# Mutating a minibinder against an anaerobic benzoate catabolism regulator

The target was the anaerobic benzoate catabolism transcriptional regulator from Rhodobacterales.

Target sequence: MRLRIKEARLSKGLKQEDVAERIGLSRSYFAQLESGTRQLTPRKQVAIAEVLGVNPTDLVDFSAPDKDDEALLIEAFRSLSPEQRKAWLEWARVAIGSMEDAK

Starting binder sequence: SVELAVRKLLGLVSKLEDKLVKKVKKKLPKKKAKEVIKMIHSAFDKIKNHFQKTMKRLDAQGDRRGLIIAILKFIGKAFYLENIVNEIIKRN

Folding the sequences together gives this model.
């Protein structure tokens, strides 16, 4: 996923400190979220979207090319609930198994 | 086959999408629910379309490692979207 927070903020004419103050973060912490240096969470994404008056899903380009980075996959997996992690493994097994079926 | 894997995963992710739409209808006021459902469909359509294109390309390249990684990323994006929706519900 590719972040679009900076573009959305600039389109509203807001400084980093304006957004950070409204969501209870330091400007430095918000800058790290905006750059992607610090992992964006659903809670922070929804909060930022409210300040900017946009849909939370506008802040991420889901169609952008992803880096092939196993460390990022592991981090994403660990950020999920136990139930989601179980489902993730189950769905992966189904898909991978289907790839290997001769049909 | 890669085509079968794509079909099965699209089915599983679509069931999750339907579950989220139903939850939003139940938990949110009608006007807000309508807005959020539109967002859900748009976001899920984007990740589904990207997934299909990526898998077709990687299959044509014979890139098995890439196919497995694309599968894992697609599922991760779907659950991330679930967490976005649940957070919206929580805040309303």
């Amino acid at each position: 996923m590719r972040l679009r927070i900076k573009e959305a903020r600039l389109s509203k004419g807001l400084k980093q400190e304006d957004v950070a103050e409204r969501i209870g973060l330091s400007r430095s912490y918000f800058a790290q979220l905006e750059s992607g240096t610090r992992q964006l969470t659903p809670r922070k994404q929804v909060a930022i979207a409210e300040v900017l008056g946009v849909n939370p899903t506008d802040l991420v380009d889901f169609s952008a090319p992803d880096k092939d980075d196993e460390a990022l996959l592991i981090e994403a997996f660990r950020s999920l609930s136990p139930e989601q992690r179980k489902a993730w493994l189950e769905w992966a097994r189904v898909a991978i198994g289907s790839m290997e079926d001769a049909k | 086959s890669v085509e079968l894997a794509v079909r099965k995963l699209l089915g599983l992710v679509s069931k999750l999408e339907d579950k989220l739409v139903k939850k939003v209808k139940k938990k949110l006021p009608k006007k807000k629910a309508k807005e959020v459902i539109k967002m859900i469909h748009s976001a899920f359509d984007k990740i589904k379309n990207h997934f299909q294109k990526t898998m077709k390309r990687l299959d044509a390249q014979g890139d098995r490692r890439g196919l497995i990684i694309a599968i894992l990323k697609f599922i991760g994006k779907a659950f991330y979207l679930e967490n976005i929706v649940n957070e919206i519900i929580k805040r309303n």

All structures and binding effects described here were computed, not measured.

(1) The first mutant combined R65E, L67M, I69L and K77Y, all in the binder's third helix. Arg65 had formed salt bridges with target Asp68 and Glu70, Leu67 had rested on target Met99, and Ile69 had grazed Asp68. Lys77 had touched the target's Met1, hydrogen-bonded to its Phe62 backbone and paired with its Asp66. The predicted interface was about as good as that of the starting design, which remained the baseline. Glu65 had no steady partner, while Met67 and Leu69 behaved much like their predecessors. Tyr77 lay against target Met1 and Phe62 and bonded to the Met1 backbone, and binder Lys73 gained salt bridges to target Asp66 and Asp69. Gains and losses may have cancelled.

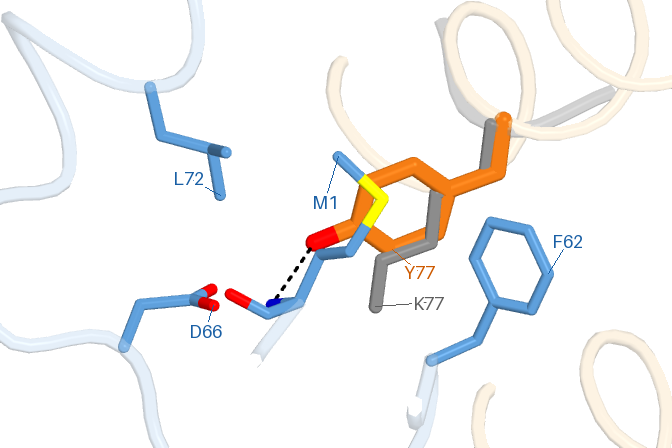
K77Y is shown with the old side chain in gray, the new one in orange, and target Met1, Phe62, Asp66 and Leu72 in blue. These views use one predicted model apiece and draw its polar contacts as dashes; the description keeps to bonds found in a majority of the models.

(2) This mutant carried S1L, R65H, I69K and R91Y. Ser1, in the binder's opening loop, had made backbone hydrogen bonds with target Ser98, Met99 and Asp101. Arg65 and Ile69 had faced the acidic patch around target Asp68, and Arg91, late in helix 3, had touched target Val46 and Ala47 and paired with Glu50. With these mutations, predicted binding went down, and they were dropped. Leu1 reached target Ala102 but kept only the Ser98 bond, His65 made no steady contact, and Tyr91 retained only Val46. A new salt bridge from Lys69 to target Glu70 apparently did not repay the lost polar contacts.

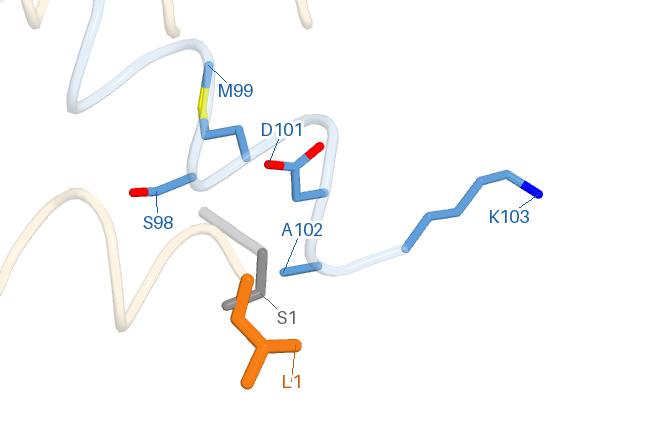
S1L is shown beside target Ser98, Met99, Asp101 and Ala102.

(3) Next came A5G, H50N, K77N and R91S. Ala5 in helix 1 had sat against target Ala95, and His50 in helix 2 had touched target Ser63 and bonded to its backbone. Lys77 and Arg91 had supplied salt bridges to target Asp66 and Glu50. Binding was predicted to be essentially unchanged, so the baseline stood. Gly5 and Ser91 only brushed the target, Asn50 met Ser63 without the hydrogen bond, and Asn77 touched target Phe62. The lost interactions may have been worth little, or a new salt bridge from binder Lys73 to target Asp69 may have compensated.

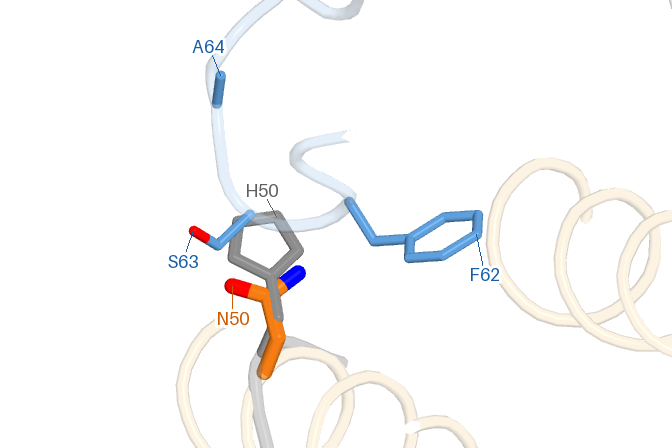
H50N is shown with target Phe62, Ser63 and Ala64.

(4) V2L, R65N, F79W and R91I were made together. Val2 in helix 1 had touched target Met99, and both arginines had held salt bridges. Phe79 in helix 3 had nestled among target Leu80, Gln84, Ala87, Trp88 and Trp91. The modelled interface was far worse than the baseline's, and the mutant was discarded. Leu2 and Trp79 kept the same neighbors, while Asn65 and Ile91 could form no salt bridges. The larger indole may have fitted poorly where phenylalanine had sat, but the contacts did not explain so large a drop or single out one mutation.

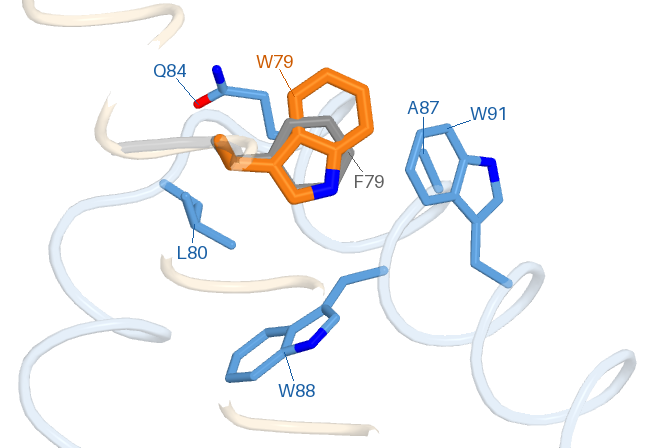
F79W is shown among target Leu80, Gln84, Ala87, Trp88 and Trp91.

(5) This mutant combined S1F, V13L, K46L and I71M. Ser1 had made its backbone bonds, Val13 in helix 1 had grazed target Trp91, Lys46 in helix 2 had lacked a steady partner, and Ile71 in helix 3 had rested on target Ala95. Making these changes sent predicted binding sharply down, and none was kept. Phe1 touched target Ala102 and bonded only to Ser98, Leu13 lost contact, Leu46 reached target Ser63, and Met71 added target Met99. Meanwhile, binder Leu4, Ala5 and Lys8 lost their packing against target Ser98, Ala95 and Val94. The added bulk may have nudged helix 1 away from the target.

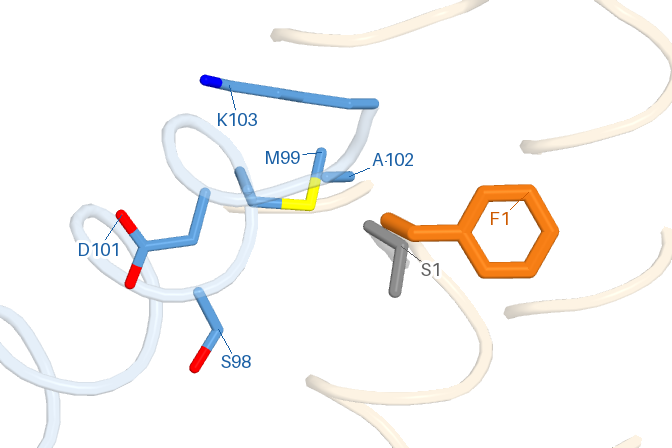
S1F is shown beside target Ser98, Met99, Asp101 and Ala102.

(6) The mutations here were L12K, I47S, R65E and I75V. Leu12 in helix 1 had leaned on target Trp91, and Ile47 in helix 2 on target Phe62. In helix 3, Arg65 had paired with the acidic patch, and Ile75 had spanned target Trp88, Trp91 and Ala92. The prediction was weaker binding, so the baseline was retained. Lys12 still reached Trp91, but Ser47 and Glu65 had no steady contacts and Val75 lost Ala92. Binder Leu16 and Leu72 also lost packing against the tryptophans. Thinner hydrophobic cover over the target's aromatic rings was a plausible cause.

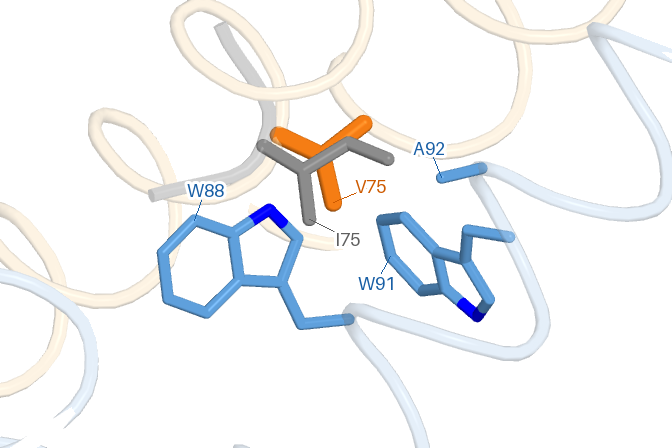
I75V is shown against target Trp88, Trp91 and Ala92.

(7) L12P, L67M, K77Y and Y80R came next. Leu12 had touched target Trp91, Leu67 target Met99, and Lys77 target Met1, Phe62 and Asp66. Tyr80 in helix 3 had lain against target Pro42 and Gln45, hydrogen-bonding to the latter. The predicted interface was better, and this mutant became the baseline. Arg80 kept the Pro42 contact and the Gln45 bond while adding contact with target Met1 and a bond to the target's Leu40 backbone. Pro12 and Met67 kept the old partners, Tyr77 engaged Met1 and Phe62, and binder Lys73 paired with target Asp66 and Asp69. Because L67M and K77Y had brought no net gain in mutant 1, arginine's long reach and multiple hydrogen-bond donors offered a tempting explanation, but no mutation was isolated. Proline usually strains a helix, and its role was unclear.

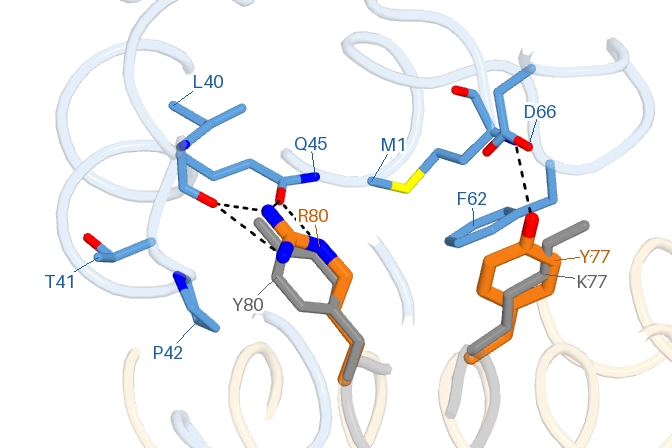
Y80R and K77Y are shown with target Met1, Leu40, Pro42, Gln45, Phe62 and Asp66.

(8) A5G was then tried alone. In the new baseline, Ala5 had touched target Ala95, Ser98 and Met99. With its methyl group removed, predicted binding stayed about level, and alanine was retained. Gly5 only skimmed those three residues, which suggested, in line with mutant 3, that this small contact contributed little.

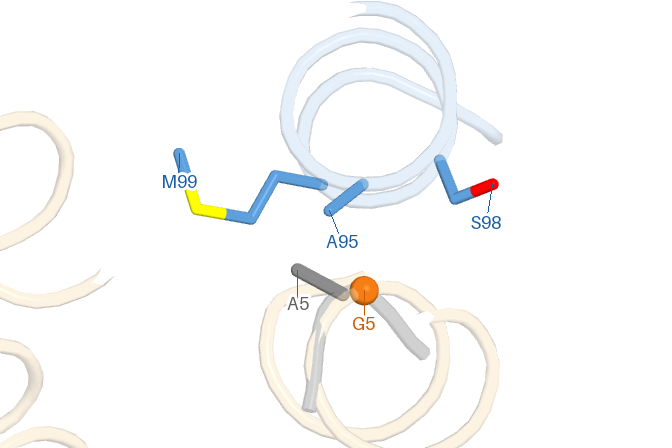
A5G is shown facing target Ala95, Ser98 and Met99.

(9) S1N changed the binder's first residue, whose backbone had bonded to target Ser98 and Asp101. Computed binding was essentially unchanged, and the mutation was not adopted. Asn1 kept both bonds and added one to target Met99. Main-chain bonds require no particular side chain, and an extra one at a flexible chain end was probably worth little.

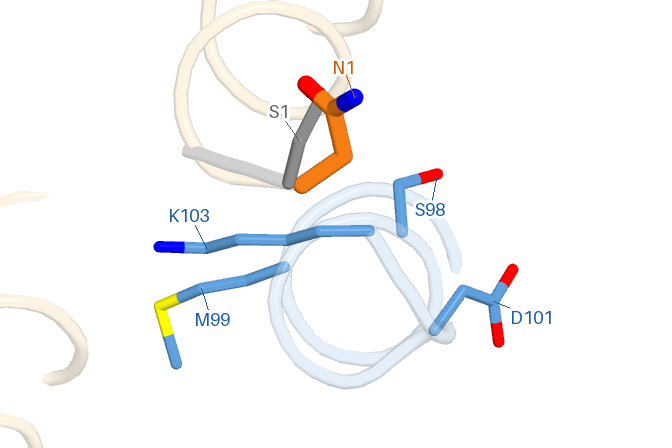
S1N is shown near target Ser98, Met99, Asp101 and Lys103.

(10) I71F put an aromatic ring where Ile71 had contacted target Ala92 and Ala95. The modelled interface roughly equalled that of the baseline, which stayed in place. Phe71 kept Ala95 and exchanged Ala92 for target Ile96 and Met99, apparently an even trade of hydrophobic contacts.

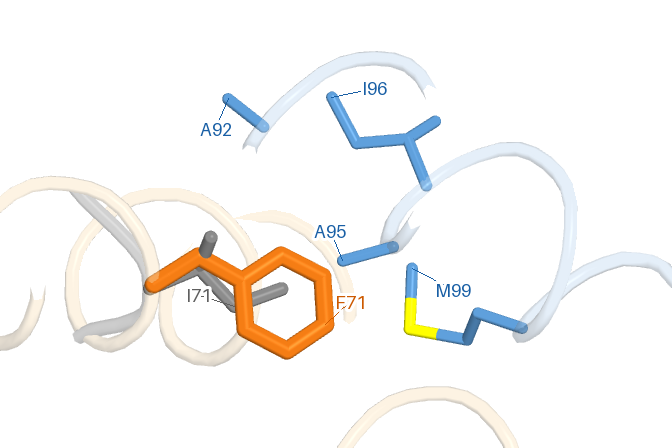
I71F is shown with target Ala92, Ala95, Ile96 and Met99.

(11) G76S added a small side chain in helix 3, where Gly76 had made only glancing contact with target Trp88. With this mutation, predicted binding went up, and the mutant became the baseline. Ser76 hydrogen-bonded to Trp88, which gave up its bond to the backbone of binder Leu72. Binder Arg64, Ile71 and Lys73 gained packing against target Glu100, Ile96 and Leu72, respectively, although Ile71 left target Ala92. The serine hydroxyl probably offered the indole NH a better-placed partner, and replacing glycine may also have steadied the helix.

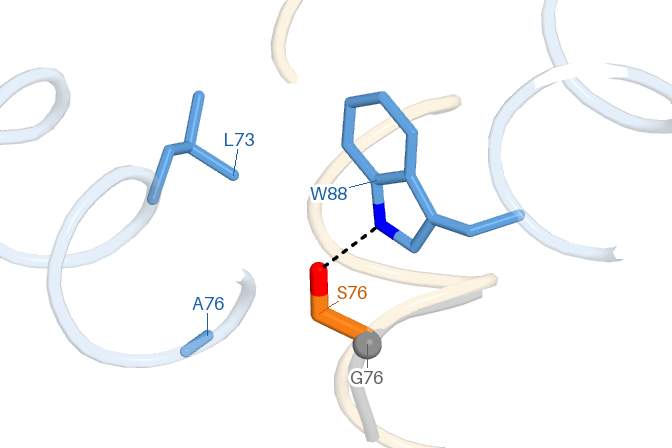
G76S is shown beside target Leu73, Ala76 and Trp88.

(12) Y77D replaced the tyrosine that had lain against target Met1 and Phe62 and bonded to the Met1 backbone. Binding was predicted to weaken, so tyrosine stayed. Asp77 touched only Phe62, and binder Lys73 lost its salt bridges to target Asp66 and Asp69, bonding to the Phe62 backbone instead. Losing Met1 probably mattered, and a negative charge near the target's aspartates may have added to the cost.

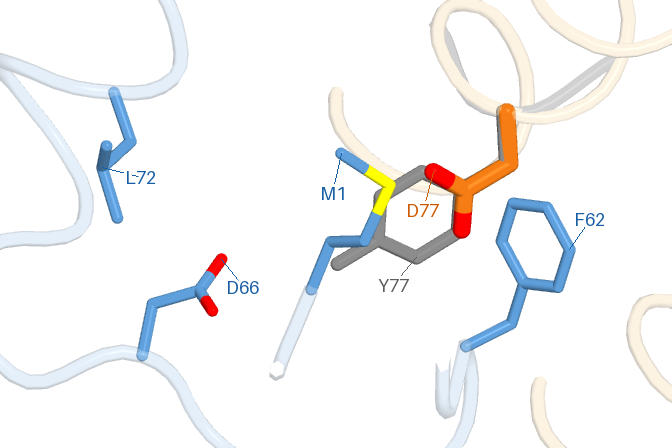
Y77D is shown with target Met1, Phe62, Asp66 and Leu72.

(13) R65Y altered a residue that had formed a salt bridge with target Glu70. The predicted interface was on a par with the baseline's, and arginine was kept. Tyr65 hydrogen-bonded to the same glutamate, so a positive charge seemed dispensable here. This also cast doubt on the loss of that charge as the main trouble in mutants 2, 4 and 6.

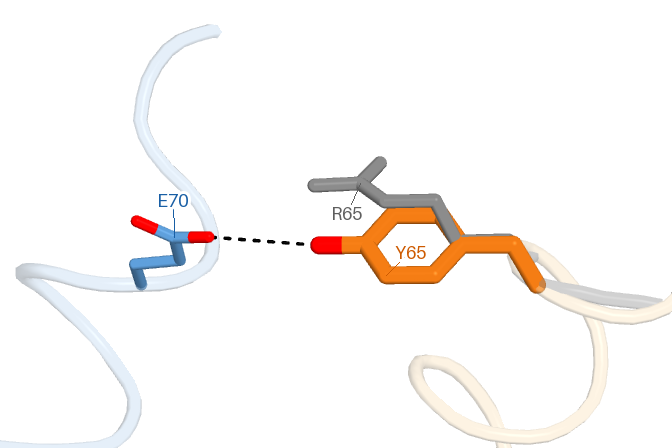
R65Y is shown next to target Glu70.

(14) Y77H placed a smaller ring where Tyr77 had engaged target Met1 and Phe62. With histidine there, expected binding fell, and the mutation was set aside. His77 kept Phe62 but lost both the packing and the hydrogen bond with Met1. Binder Lys73 slipped off target Leu72 but kept its salt bridges. Both aspartate and histidine had thus let go of Met1, suggesting that tyrosine's length and hydroxyl mattered in this baseline, even though the short Asn77 had been tolerated in the different setting of mutant 3.

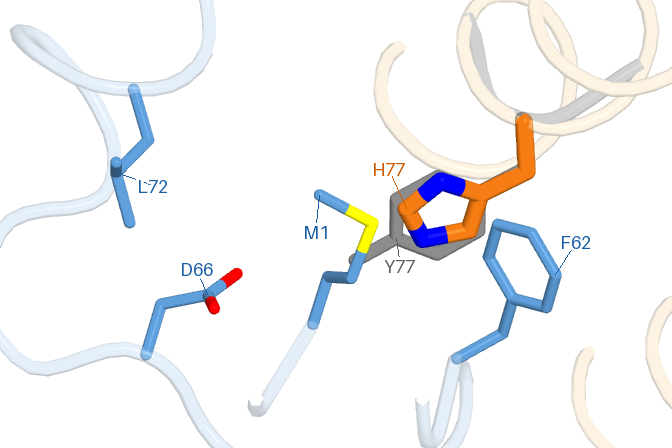
Y77H is shown with target Met1, Phe62, Asp66 and Leu72.

(15) A5M lengthened the side chain that had touched target Ala95, Ser98 and Met99. The prediction was for about the same binding, and the baseline stood. Met5 kept all three partners, and binder Leu16 regained target Trp91. However, binder Ser1 and Leu4 lost their hold on target Ser98, and binder Arg64 lost packing against target Glu100. The interface seemed to accommodate the bulk by shifting, without net benefit.

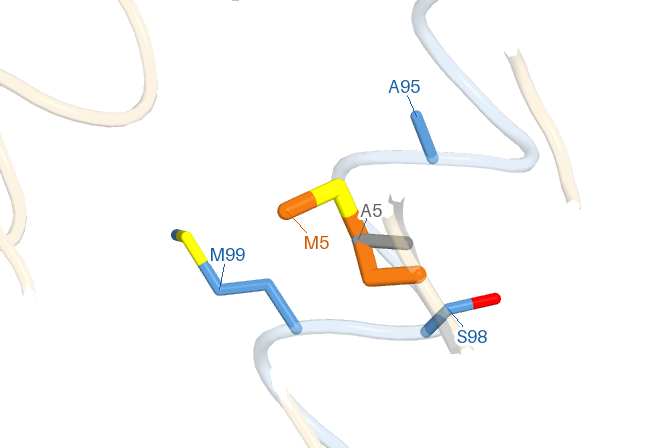
A5M is shown facing target Ala95, Ser98 and Met99.

(16) K8R exchanged one basic residue for another in helix 1, where Lys8 had rested on target Val94. The computed interface about matched the baseline's, and lysine was retained. Arg8 kept Val94 and added a hydrogen bond to target Ser98. That bond may have done little more than replace one to water.

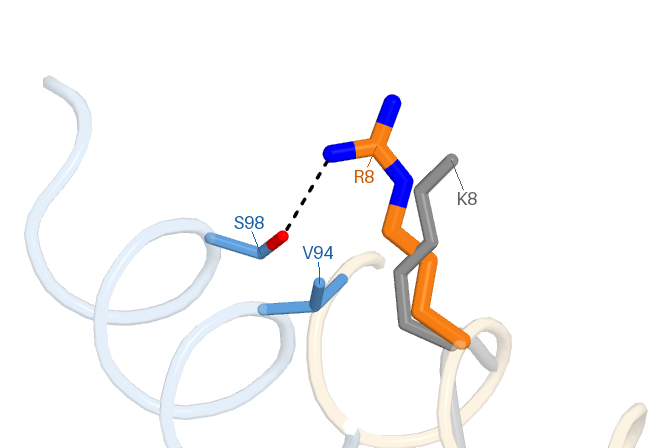
K8R is shown with target Val94 and Ser98.

The best design overall was mutant 11, which carried L12P, L67M, G76S, K77Y and Y80R. It was predicted to bind far better than the starting design, and its interface was modelled with confidence.

Final binder sequence: SVELAVRKLLGPVSKLEDKLVKKVKKKLPKKKAKEVIKMIHSAFDKIKNHFQKTMKRLDAQGDRRGMIIAILKFISYAFRLENIVNEIIKRN

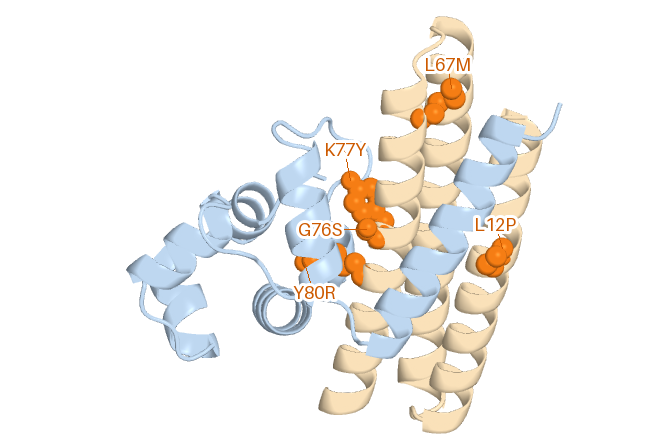
The final complex is shown with the target in pale blue, the binder in pale orange, and the side chains that differ from the start as orange spheres.

Against this target, the predictions favored a binder whose third helix carried most of the interface. Hydrophobic Leu72, Ile75 and Phe79 covered the area around target Trp88 and Trp91, helped by helix 1, while binder Ile47 and Leu81 covered target Phe62. The clearest preferences, each tested by single mutations, were serine over glycine at binder position 76, where it bonded to target Trp88, and tyrosine at 77, where it reached target Met1. Binder Arg80, bonding to target Leu40 and Gln45, was favored only as part of a group. Binder Lys73 complemented target Asp66 and Asp69 but was never varied.

Binder positions 1, 5, 8, 65 and 71 tolerated the single mutations tried, without predicted gain. The predictions disfavored aspartate or histidine in place of Tyr77. They also disfavored combinations that put a large hydrophobic residue at position 1, enlarged Phe79, or reduced the hydrophobic cover from positions 12, 47 and 75, although the individual costs were never separated.